# Fitting a minibinder to a small Rab-related GTPase

A tryptophan sits on a helix of this small eukaryotic Rab-related GTPase, in a site that also holds aromatic, aliphatic and charged side chains. The binder is a helical protein of 65 residues.

Target sequence: MNKKKDPNFLIKILLLGDFGVGKTNFISCYILYSSHNSTIGVDFQFSSIEIDGELYKIQFFEIAGGERFRQITATYYKWMQGIIILYDATNQDSFDHLKYWFESIQKNANDDISLMIIGTKSDLVSEKAVDTEVAKNFADQLGISFFETSAKKNENIQESIQTFLKQLKKKATKITKENTKKKNIKLK

Starting binder: MTKVERLQLLLAMVIERMNELRAQGISVSEFEDEVESIRKMFFEGTDIDYVIQKMAELLEAVRAQ

Folding the sequences together gives this model.
């Protein structure tokens, strides 16, 4: 029985966006279809991917909805390598609120954090409220990567994450022997 | 409720109680240090059941102040 190779790097990604834009469905769709690598288990919050011969563990975070949780949201930013900000392509208000999310990130996150904007529910063409060109221009003006995705059709989910991971691998946290020694000493 | 959501609720409750103590003029610096320590454990991949246990213990301590 061959033992699985442990990942050498960890990437932490926070998902932001209004309630109902599909943050959980986005993560679930990605993880479900990324389980193609049979040698590495898949978890709700974790996925593993090989990039240029190195194994990365990808950890996804989202914050519970509601007023109570607003005060903890910005406390996550300093621990993240990247933030994905989602809006619902059928809901103009969720797009208009991107300014709020962006302002919060600018105030509380490091300047070098990587960002991506995702417009969800792209399969609902007849209900589309947010024009693709308008959203793309908004992202371009901010220098932020942009995708429209559909969890229902599994469109652009893997592509958006793979594109984002290329930006993030430069910032990945090494899982080192020094950290392992500290944990072992504490547990012993 | 997921384990991650449970941890987020506990953290929110700890912060709420610390804010109440600050409003009363009571120092919370020891509690702030413990919050940061527990959060470091969480983001470094410590077992989530242990992290939840530590945050729940902190909540009890902050409430007892």
């Amino acid at each position: 029985m061959n033992k699985k190779k442990d990942p050498n790097f960890l990437i932490k990604i926070l998902l932001l966006g209004d309630f109902g834009v599909g943050k959980t469905n986005f993560i679930s769709c990605y993880i479900l279809y990324s389980s193609h690598n049979s040698t590495i288990g898949v978890d709700f919050q974790f996925s593993s991917i090989e990039i240029d011969g190195e194994l990365y563990k990808i950890q996804f975070f989202e914050i519970a909805g509601g007023e109570r949780f607003r005060q903890i949201t910005a406390t996550y930013y300093k621990w993240m390598q990247g933030i994905i900000i989602l809006y619902d392509a059928t809901n103009q208000d969720s797009f208009d609120h991107l300014k709020y999310w962006f302002e919060s990130i600018q105030k509380n996150a490091n300047d070098d954090i990587s960002l991506m904007i995702i417009g969800t529910k792209s399969d609902l063409v007849s209900e589309k409220a947010v024009d693709t060109e308008v959203a793309k221009n908004f992202a371009d003006q901010l220098g932020i990567s942009f995708f429209e995705t559909s969890a229902k059709k599994n469109e652009n989910i893997q592509e958006s994450i793979q594109t984002f991971l290329k930006q993030l691998k430069k910032k990945a946290t090494k899982i080192t022997k020094e950290n392992t020694k500290k944990k072992n000493i504490k547990l012993k | 409720m997921t384990k991650v959501e449970r941890l987020q609720l506990l953290l929110a409750m700890v912060i709420e109680r610390m804010n109440e103590l600050r409003a009363q003029g009571i120092s919370v610096s020891e509690f702030e240090d413990e919050v940061e320590s527990i959060r470091k454990m969480f983001f470094e991949g410590t077992d989530i059941d242990y992290v939840i246990q530590k945050m729940a213990e902190l909540l009890e301590a902050v409430r007892a102040q």

All structures and outcomes here come from a model's predictions, and none has been checked by experiment. Mutations are always in the binder, and each candidate is built on and compared with the running best, initially the starting design.

## Candidate 1: Val4Tyr and Gln8His

Both positions lie on the binder's first helix. Val4 has no steady contact, while Gln8 hydrogen-bonds to the target's Tyr76 and the backbone of Glu62 and Ala64, and rests against Phe69, Ile72 and Tyr76. What happens when both become rings?

Result: The candidate is far less likely to bind, by the model, which cannot place it reliably. Histidine may fail to reproduce glutamine's hydrogen bonds, though tyrosine's bulk could also be responsible.

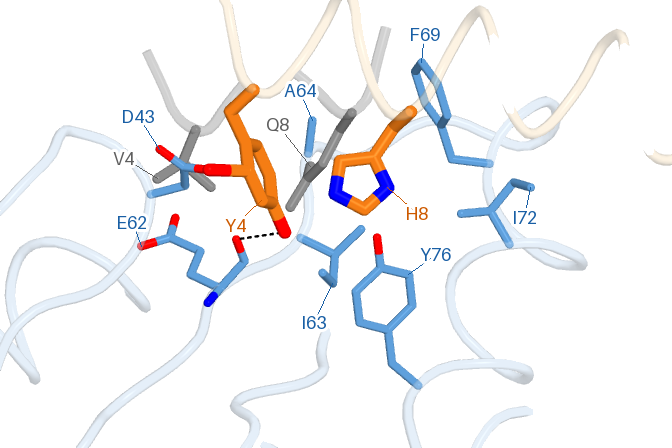
Val4Tyr and Gln8His near the target's Asp43, Glu62, Ala64 and Tyr76, with old side chains gray, new ones orange and target residues blue. Here and below, any dashes link polar atoms that lie close in one sampled model; the text goes by what most predictions agree on, which may be fewer bonds.

## Candidate 2: Lys40Arg

Lys40, on the binder's second helix, lies against the target's Trp79. Can another positive side chain take its place?

Result: Predicted binding is much weaker, and no dependable pose emerges. The contacts do not explain this response to so conservative a mutation.

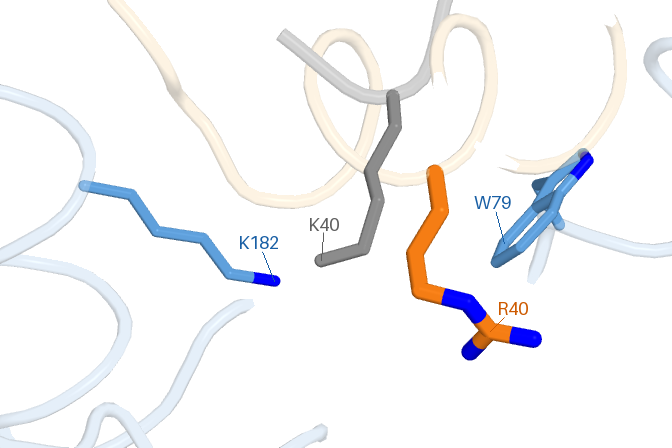
Lys40Arg with the target's Trp79 and Lys182.

## Candidate 3: Ala12Val and Arg22Lys

On the first helix, Ala12 only grazes the target's Arg68, Gln71 and Ile72, and Arg22 has no lasting contact. How does the binder fare with valine and lysine?

Result: The pair is predicted to improve binding and enters the running best. Val12 nestles against the target's Arg68, Phe69 and Ile72, while the binder's Leu9 loses touch with Arg68. Lys22 stays unengaged, so better hydrophobic filling by valine is the likelier cause, although the mutations are not tested separately.

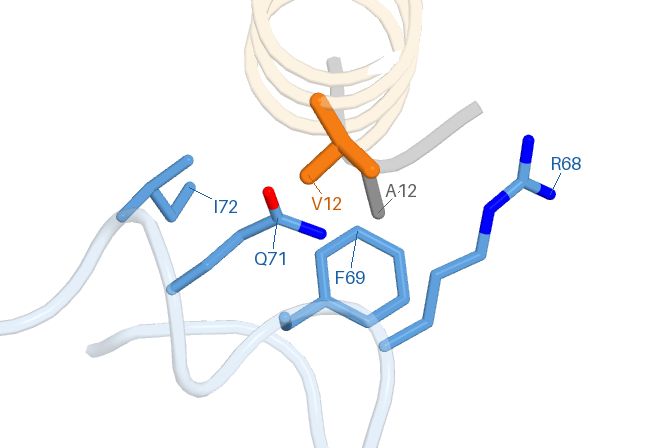
Ala12Val with the target's Arg68, Phe69, Gln71 and Ile72.

## Candidate 4: Lys40Arg

The binder's Lys40 still meets the target's Trp79. What does arginine do in this new background?

Result: The mutation is predicted to be harmless but brings no gain, so lysine stays. Arg40 keeps the Trp79 contact, and the binder's Arg39 gains a hydrogen bond to the backbone of the target's Thr75. Candidate 2 therefore seems to reflect its background or an unstable prediction more than a misfit of arginine.

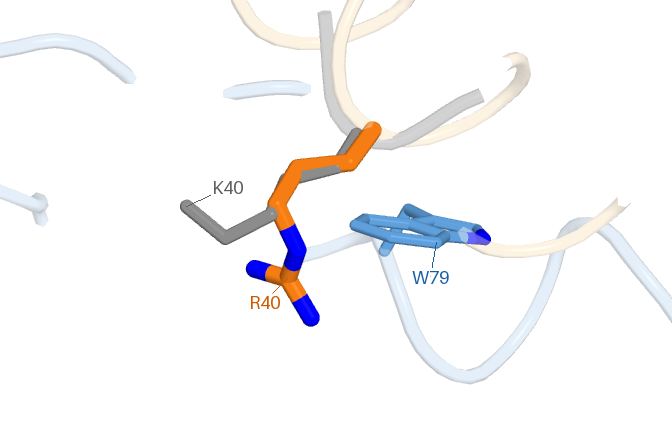
Lys40Arg beside the target's Trp79.

## Candidate 5: Val4Thr and Met41Glu

In the running best, Val4 touches Asp43 in a target loop, while Met41 on the second helix has no steady partner. What follows when both become polar?

Result: Predicted binding is stronger, and both mutations are kept. Thr4 hydrogen-bonds to the backbone of the target's Asp43, and Glu41 makes no consistent contact. Threonine offers a hydroxyl within a valine-like shape, which may suit exposed backbone, but Glu41 could contribute indirectly.

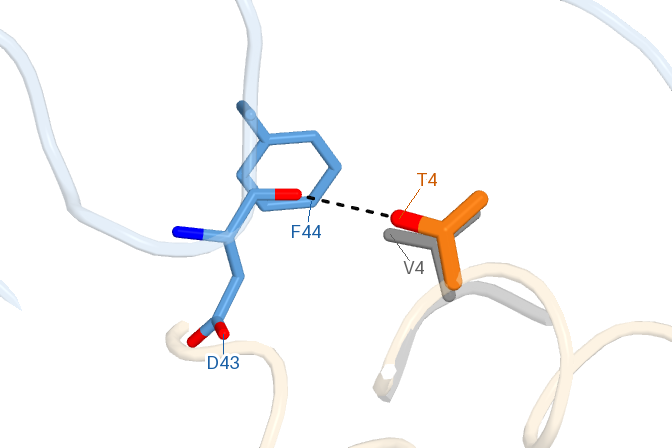
Val4Thr with the target's Asp43 and Phe44.

## Candidate 6: Glu16Gln and Ile48Leu

Glu16, on the first helix, forms a salt bridge with the target's Arg68. Ile48, on the third, touches the target's Phe44. What comes of two replacements of similar size?

Result: The candidate is far inferior by the score. Gln16 lies against the target's Gln71 without the salt bridge, Leu48 touches Asp43 and Phe44, and Arg68 trades the binder's Val12 for Leu9. The missing charge is a plausible cause, though Leu48 cannot be excluded.

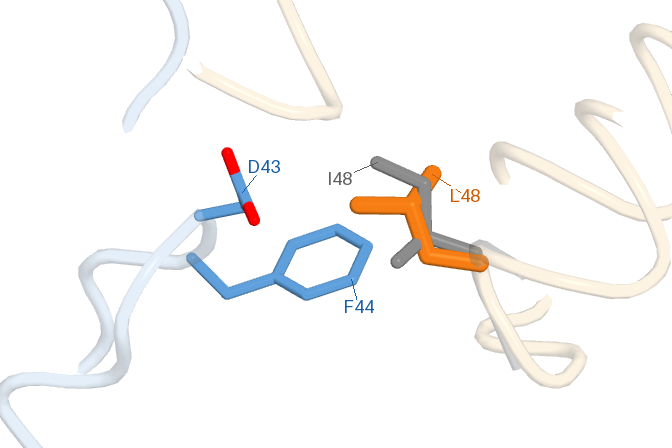
Ile48Leu with the target's Asp43 and Phe44, the old binder laid onto the new pose.

## Candidate 7: Arg39Met

Arg39, on the second helix, hydrogen-bonds to the target's Thr75 and leans on Tyr76. How does an uncharged, flexible side chain compare?

Result: The mutation is predicted to be helpful and joins the running best. Met39 keeps only the Tyr76 contact. Along the first helix, Leu11 reaches the target's Thr75, Ile15 meets Ile72 and Glu16 hydrogen-bonds to Gln71, while Lys3 and Thr4 lose their links to Asp43. Methionine probably suits the aromatic surroundings and lets that helix settle closer.

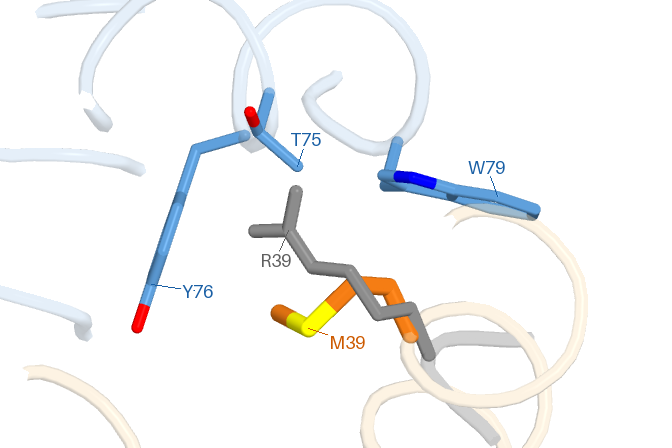
Arg39Met with the target's Thr75, Tyr76 and Trp79.

## Candidate 8: Phe42Tyr

Phe42, on the second helix, meets Phe61 on a target strand. Does an added hydroxyl matter?

Result: Predicted binding is about the same, and phenylalanine remains. Tyr42 preserves the Phe61 contact, suggesting that the ring does the work.

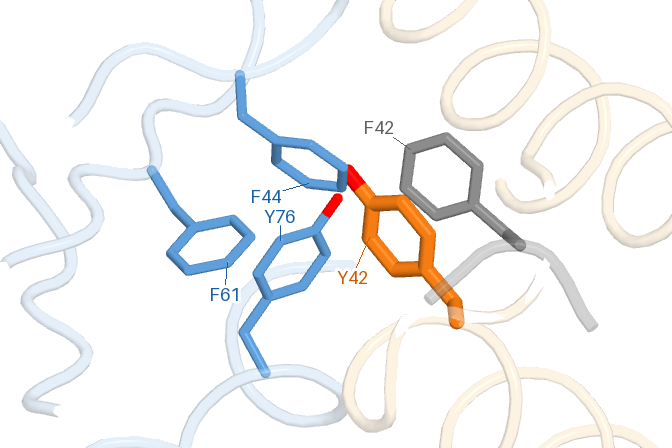
Phe42Tyr with the target's Phe44, Phe61 and Tyr76.

## Candidate 9: Glu16Trp

The binder's Glu16 now lies along the target's Arg68, forms a salt bridge with it and hydrogen-bonds to Gln71. What does a large aromatic side chain do here?

Result: The mutation is predicted to impair binding. Trp16 merely brushes the target's Gln71, and the binder's Leu11 parts from Thr75. This single mutation supports the inference from candidate 6 that Arg68 favors an acidic partner.

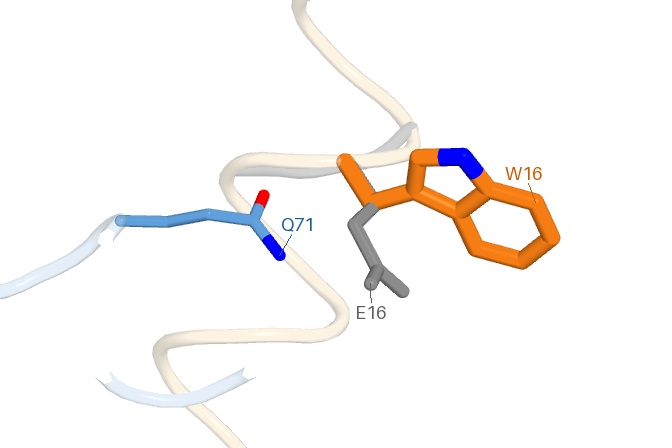
Glu16Trp with the target's Gln71, the old binder laid onto the new pose.

## Candidate 10: Leu7Phe and Leu9Ala

On the first helix, Leu7 has no regular contact and Leu9 touches the target's Phe69. What if one grows and the other shrinks?

Result: The candidate is about as likely to bind, by the model, and is not adopted. Ala9 still reaches the target's Phe69, and Phe7 finds no partner. The binder's Glu36 and Met39 gain contact with Trp79 and Glu16 presses against Gln71, while Leu11 leaves Thr75. Position 9 apparently needs little bulk.

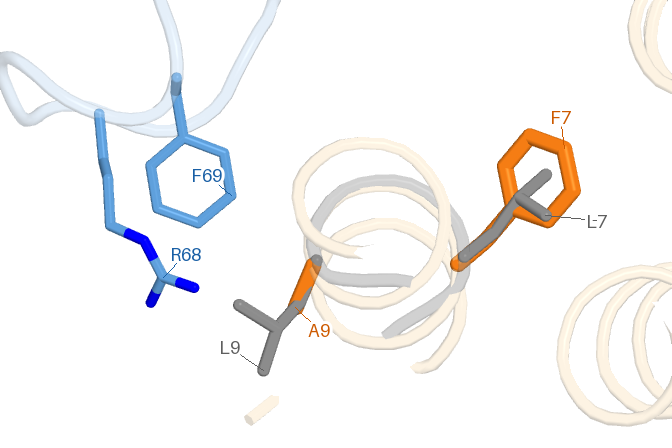
Leu9Ala and Leu7Phe with the target's Arg68 and Phe69.

## Candidate 11: Lys40Arg

The binder's Lys40 continues to rest on the target's Trp79. How does arginine fare with Met39 next door?

Result: The two designs are level by the score, so Lys40 is retained. Arg40 holds the same contact, probably because either long side chain can lie along the tryptophan ring.

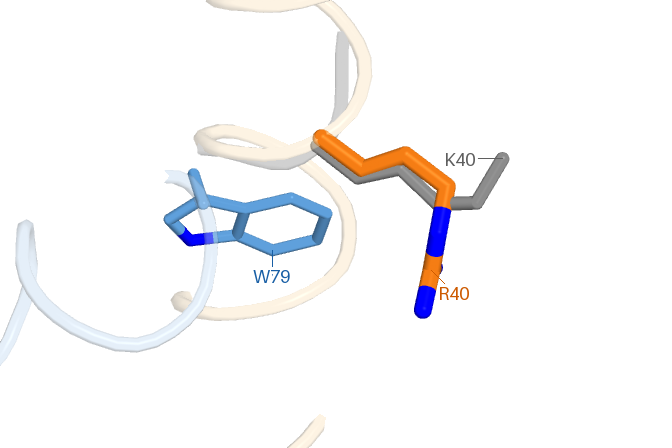
Lys40Arg next to the target's Trp79.

## Candidate 12: Leu11Val and Glu16Ile

The binder's Leu11 touches the target's Ile72 and Thr75, and Glu16 engages Arg68 and Gln71. What is the effect of two beta-branched residues?

Result: Predicted binding is far weaker. Val11 reaches only Ile72, and Ile16 just skims Gln71. Shorter reach and the lost salt bridge may both contribute, as may the lower helix propensity of these residues.

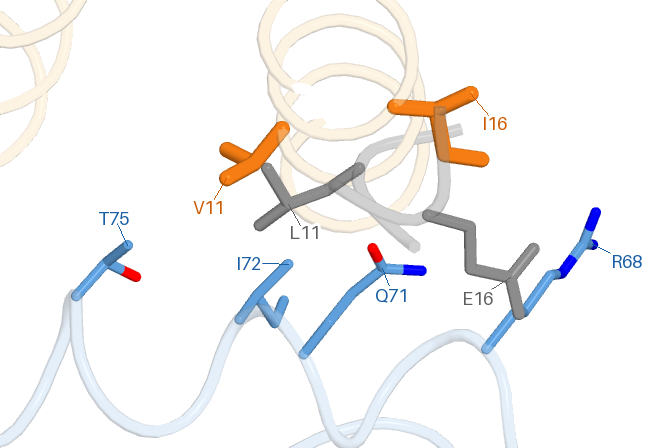
Leu11Val and Glu16Ile with the target's Arg68, Gln71, Ile72 and Thr75.

## Candidate 13: Phe43Gln

Phe43, on the binder's second helix, sits among the target's Lys12, Phe61, Tyr76, Trp79 and Met80. Can a polar amide serve there?

Result: The mutation is predicted to be very harmful. Gln43 retains only Trp79, and the binder shifts, bringing its Leu11 to the target's Tyr76 and its Glu36 to Trp79. The phenyl ring probably anchors the binder in a largely hydrophobic pocket that glutamine fills poorly.

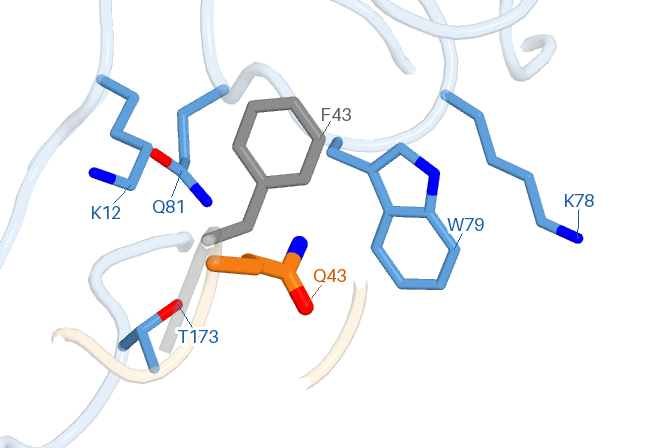
Phe43Gln with the target's Lys12, Lys78 and Trp79, the old binder laid onto the new pose.

## Candidate 14: Glu16Arg and Glu36Leu

The binder's Glu16 pairs with the target's Arg68 and Gln71, while Glu36, on the second helix, forms a salt bridge with Lys78. What if one charge is reversed and the other removed?

Result: The candidate is much less likely to bind, by the model, and its placement is uncertain. Neither salt bridge can form, and Arg16 may repel the target's Arg68. The share owed to Glu36Leu is unknown.

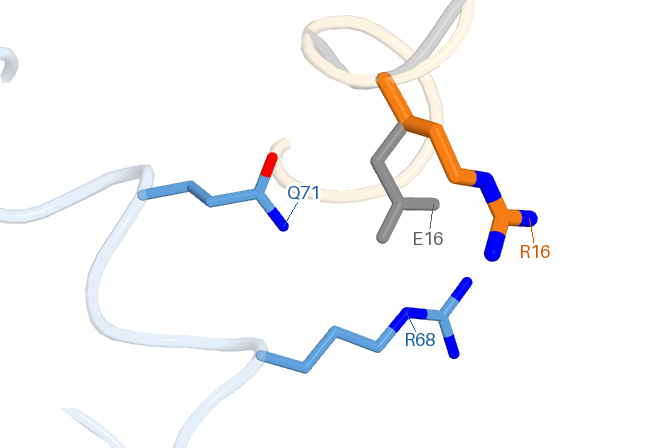
Glu16Arg with the target's Arg68 and Gln71, the variant laid onto the earlier design's pose.

## Candidate 15: Gln24Lys

Gln24, on the first helix, makes no sustained contact with the target. Does a positive charge there matter?

Result: Predicted binding is essentially unchanged, and glutamine stays. Lys24 also has no partner, presumably lying too far from the interface to matter.

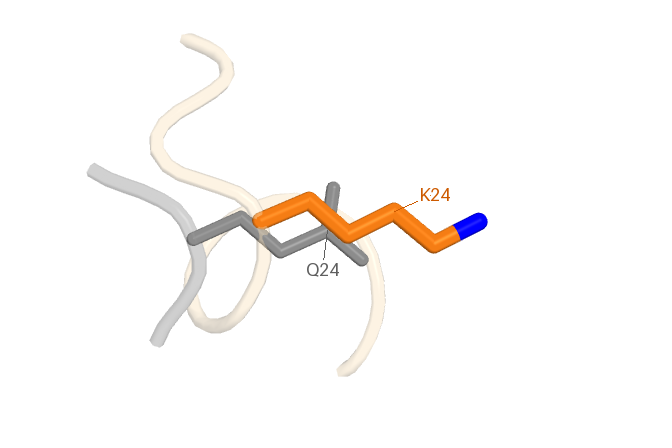
Gln24Lys, with no target residue close enough to be drawn.

## The final design

Candidate 7 is the overall best, carrying Val4Thr, Ala12Val, Arg22Lys, Arg39Met and Met41Glu. It is far superior to the starting design by the score, and its interface is confidently predicted.

Final binder: MTKTERLQLLLVMVIERMNELKAQGISVSEFEDEVESIMKEFFEGTDIDYVIQKMAELLEAVRAQ

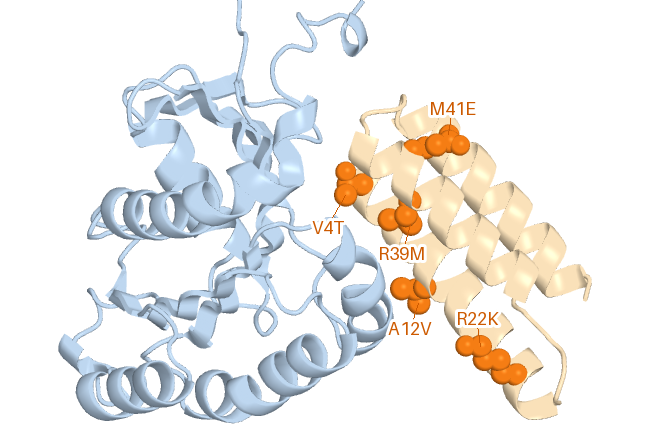
The final complex, with the target pale blue, the binder pale orange and side chains that differ from the start as orange spheres.

## What this target wants

On the binder's second helix, the predictions favor an aromatic ring at 43 for the pocket around the target's Phe61, Tyr76 and Trp79, and methionine over arginine at 39. Position 42 accepts phenylalanine or tyrosine, and 40 accepts lysine or, in the later backgrounds, arginine.

On the first helix, they most clearly favor glutamate at 16, facing the target's Arg68. Evidence from paired mutations also supports Gln8 for hydrogen bonding, and Leu11 and Val12 for covering the target's Ile72. Thr4 may help, although its bond to the target's Asp43 backbone comes and goes between predictions.

The predictions argue against giving up the acid at 16 or the ring at 43. Removing Gln8, or Glu36 opposite the target's Lys78, also looks risky, though neither is tested alone.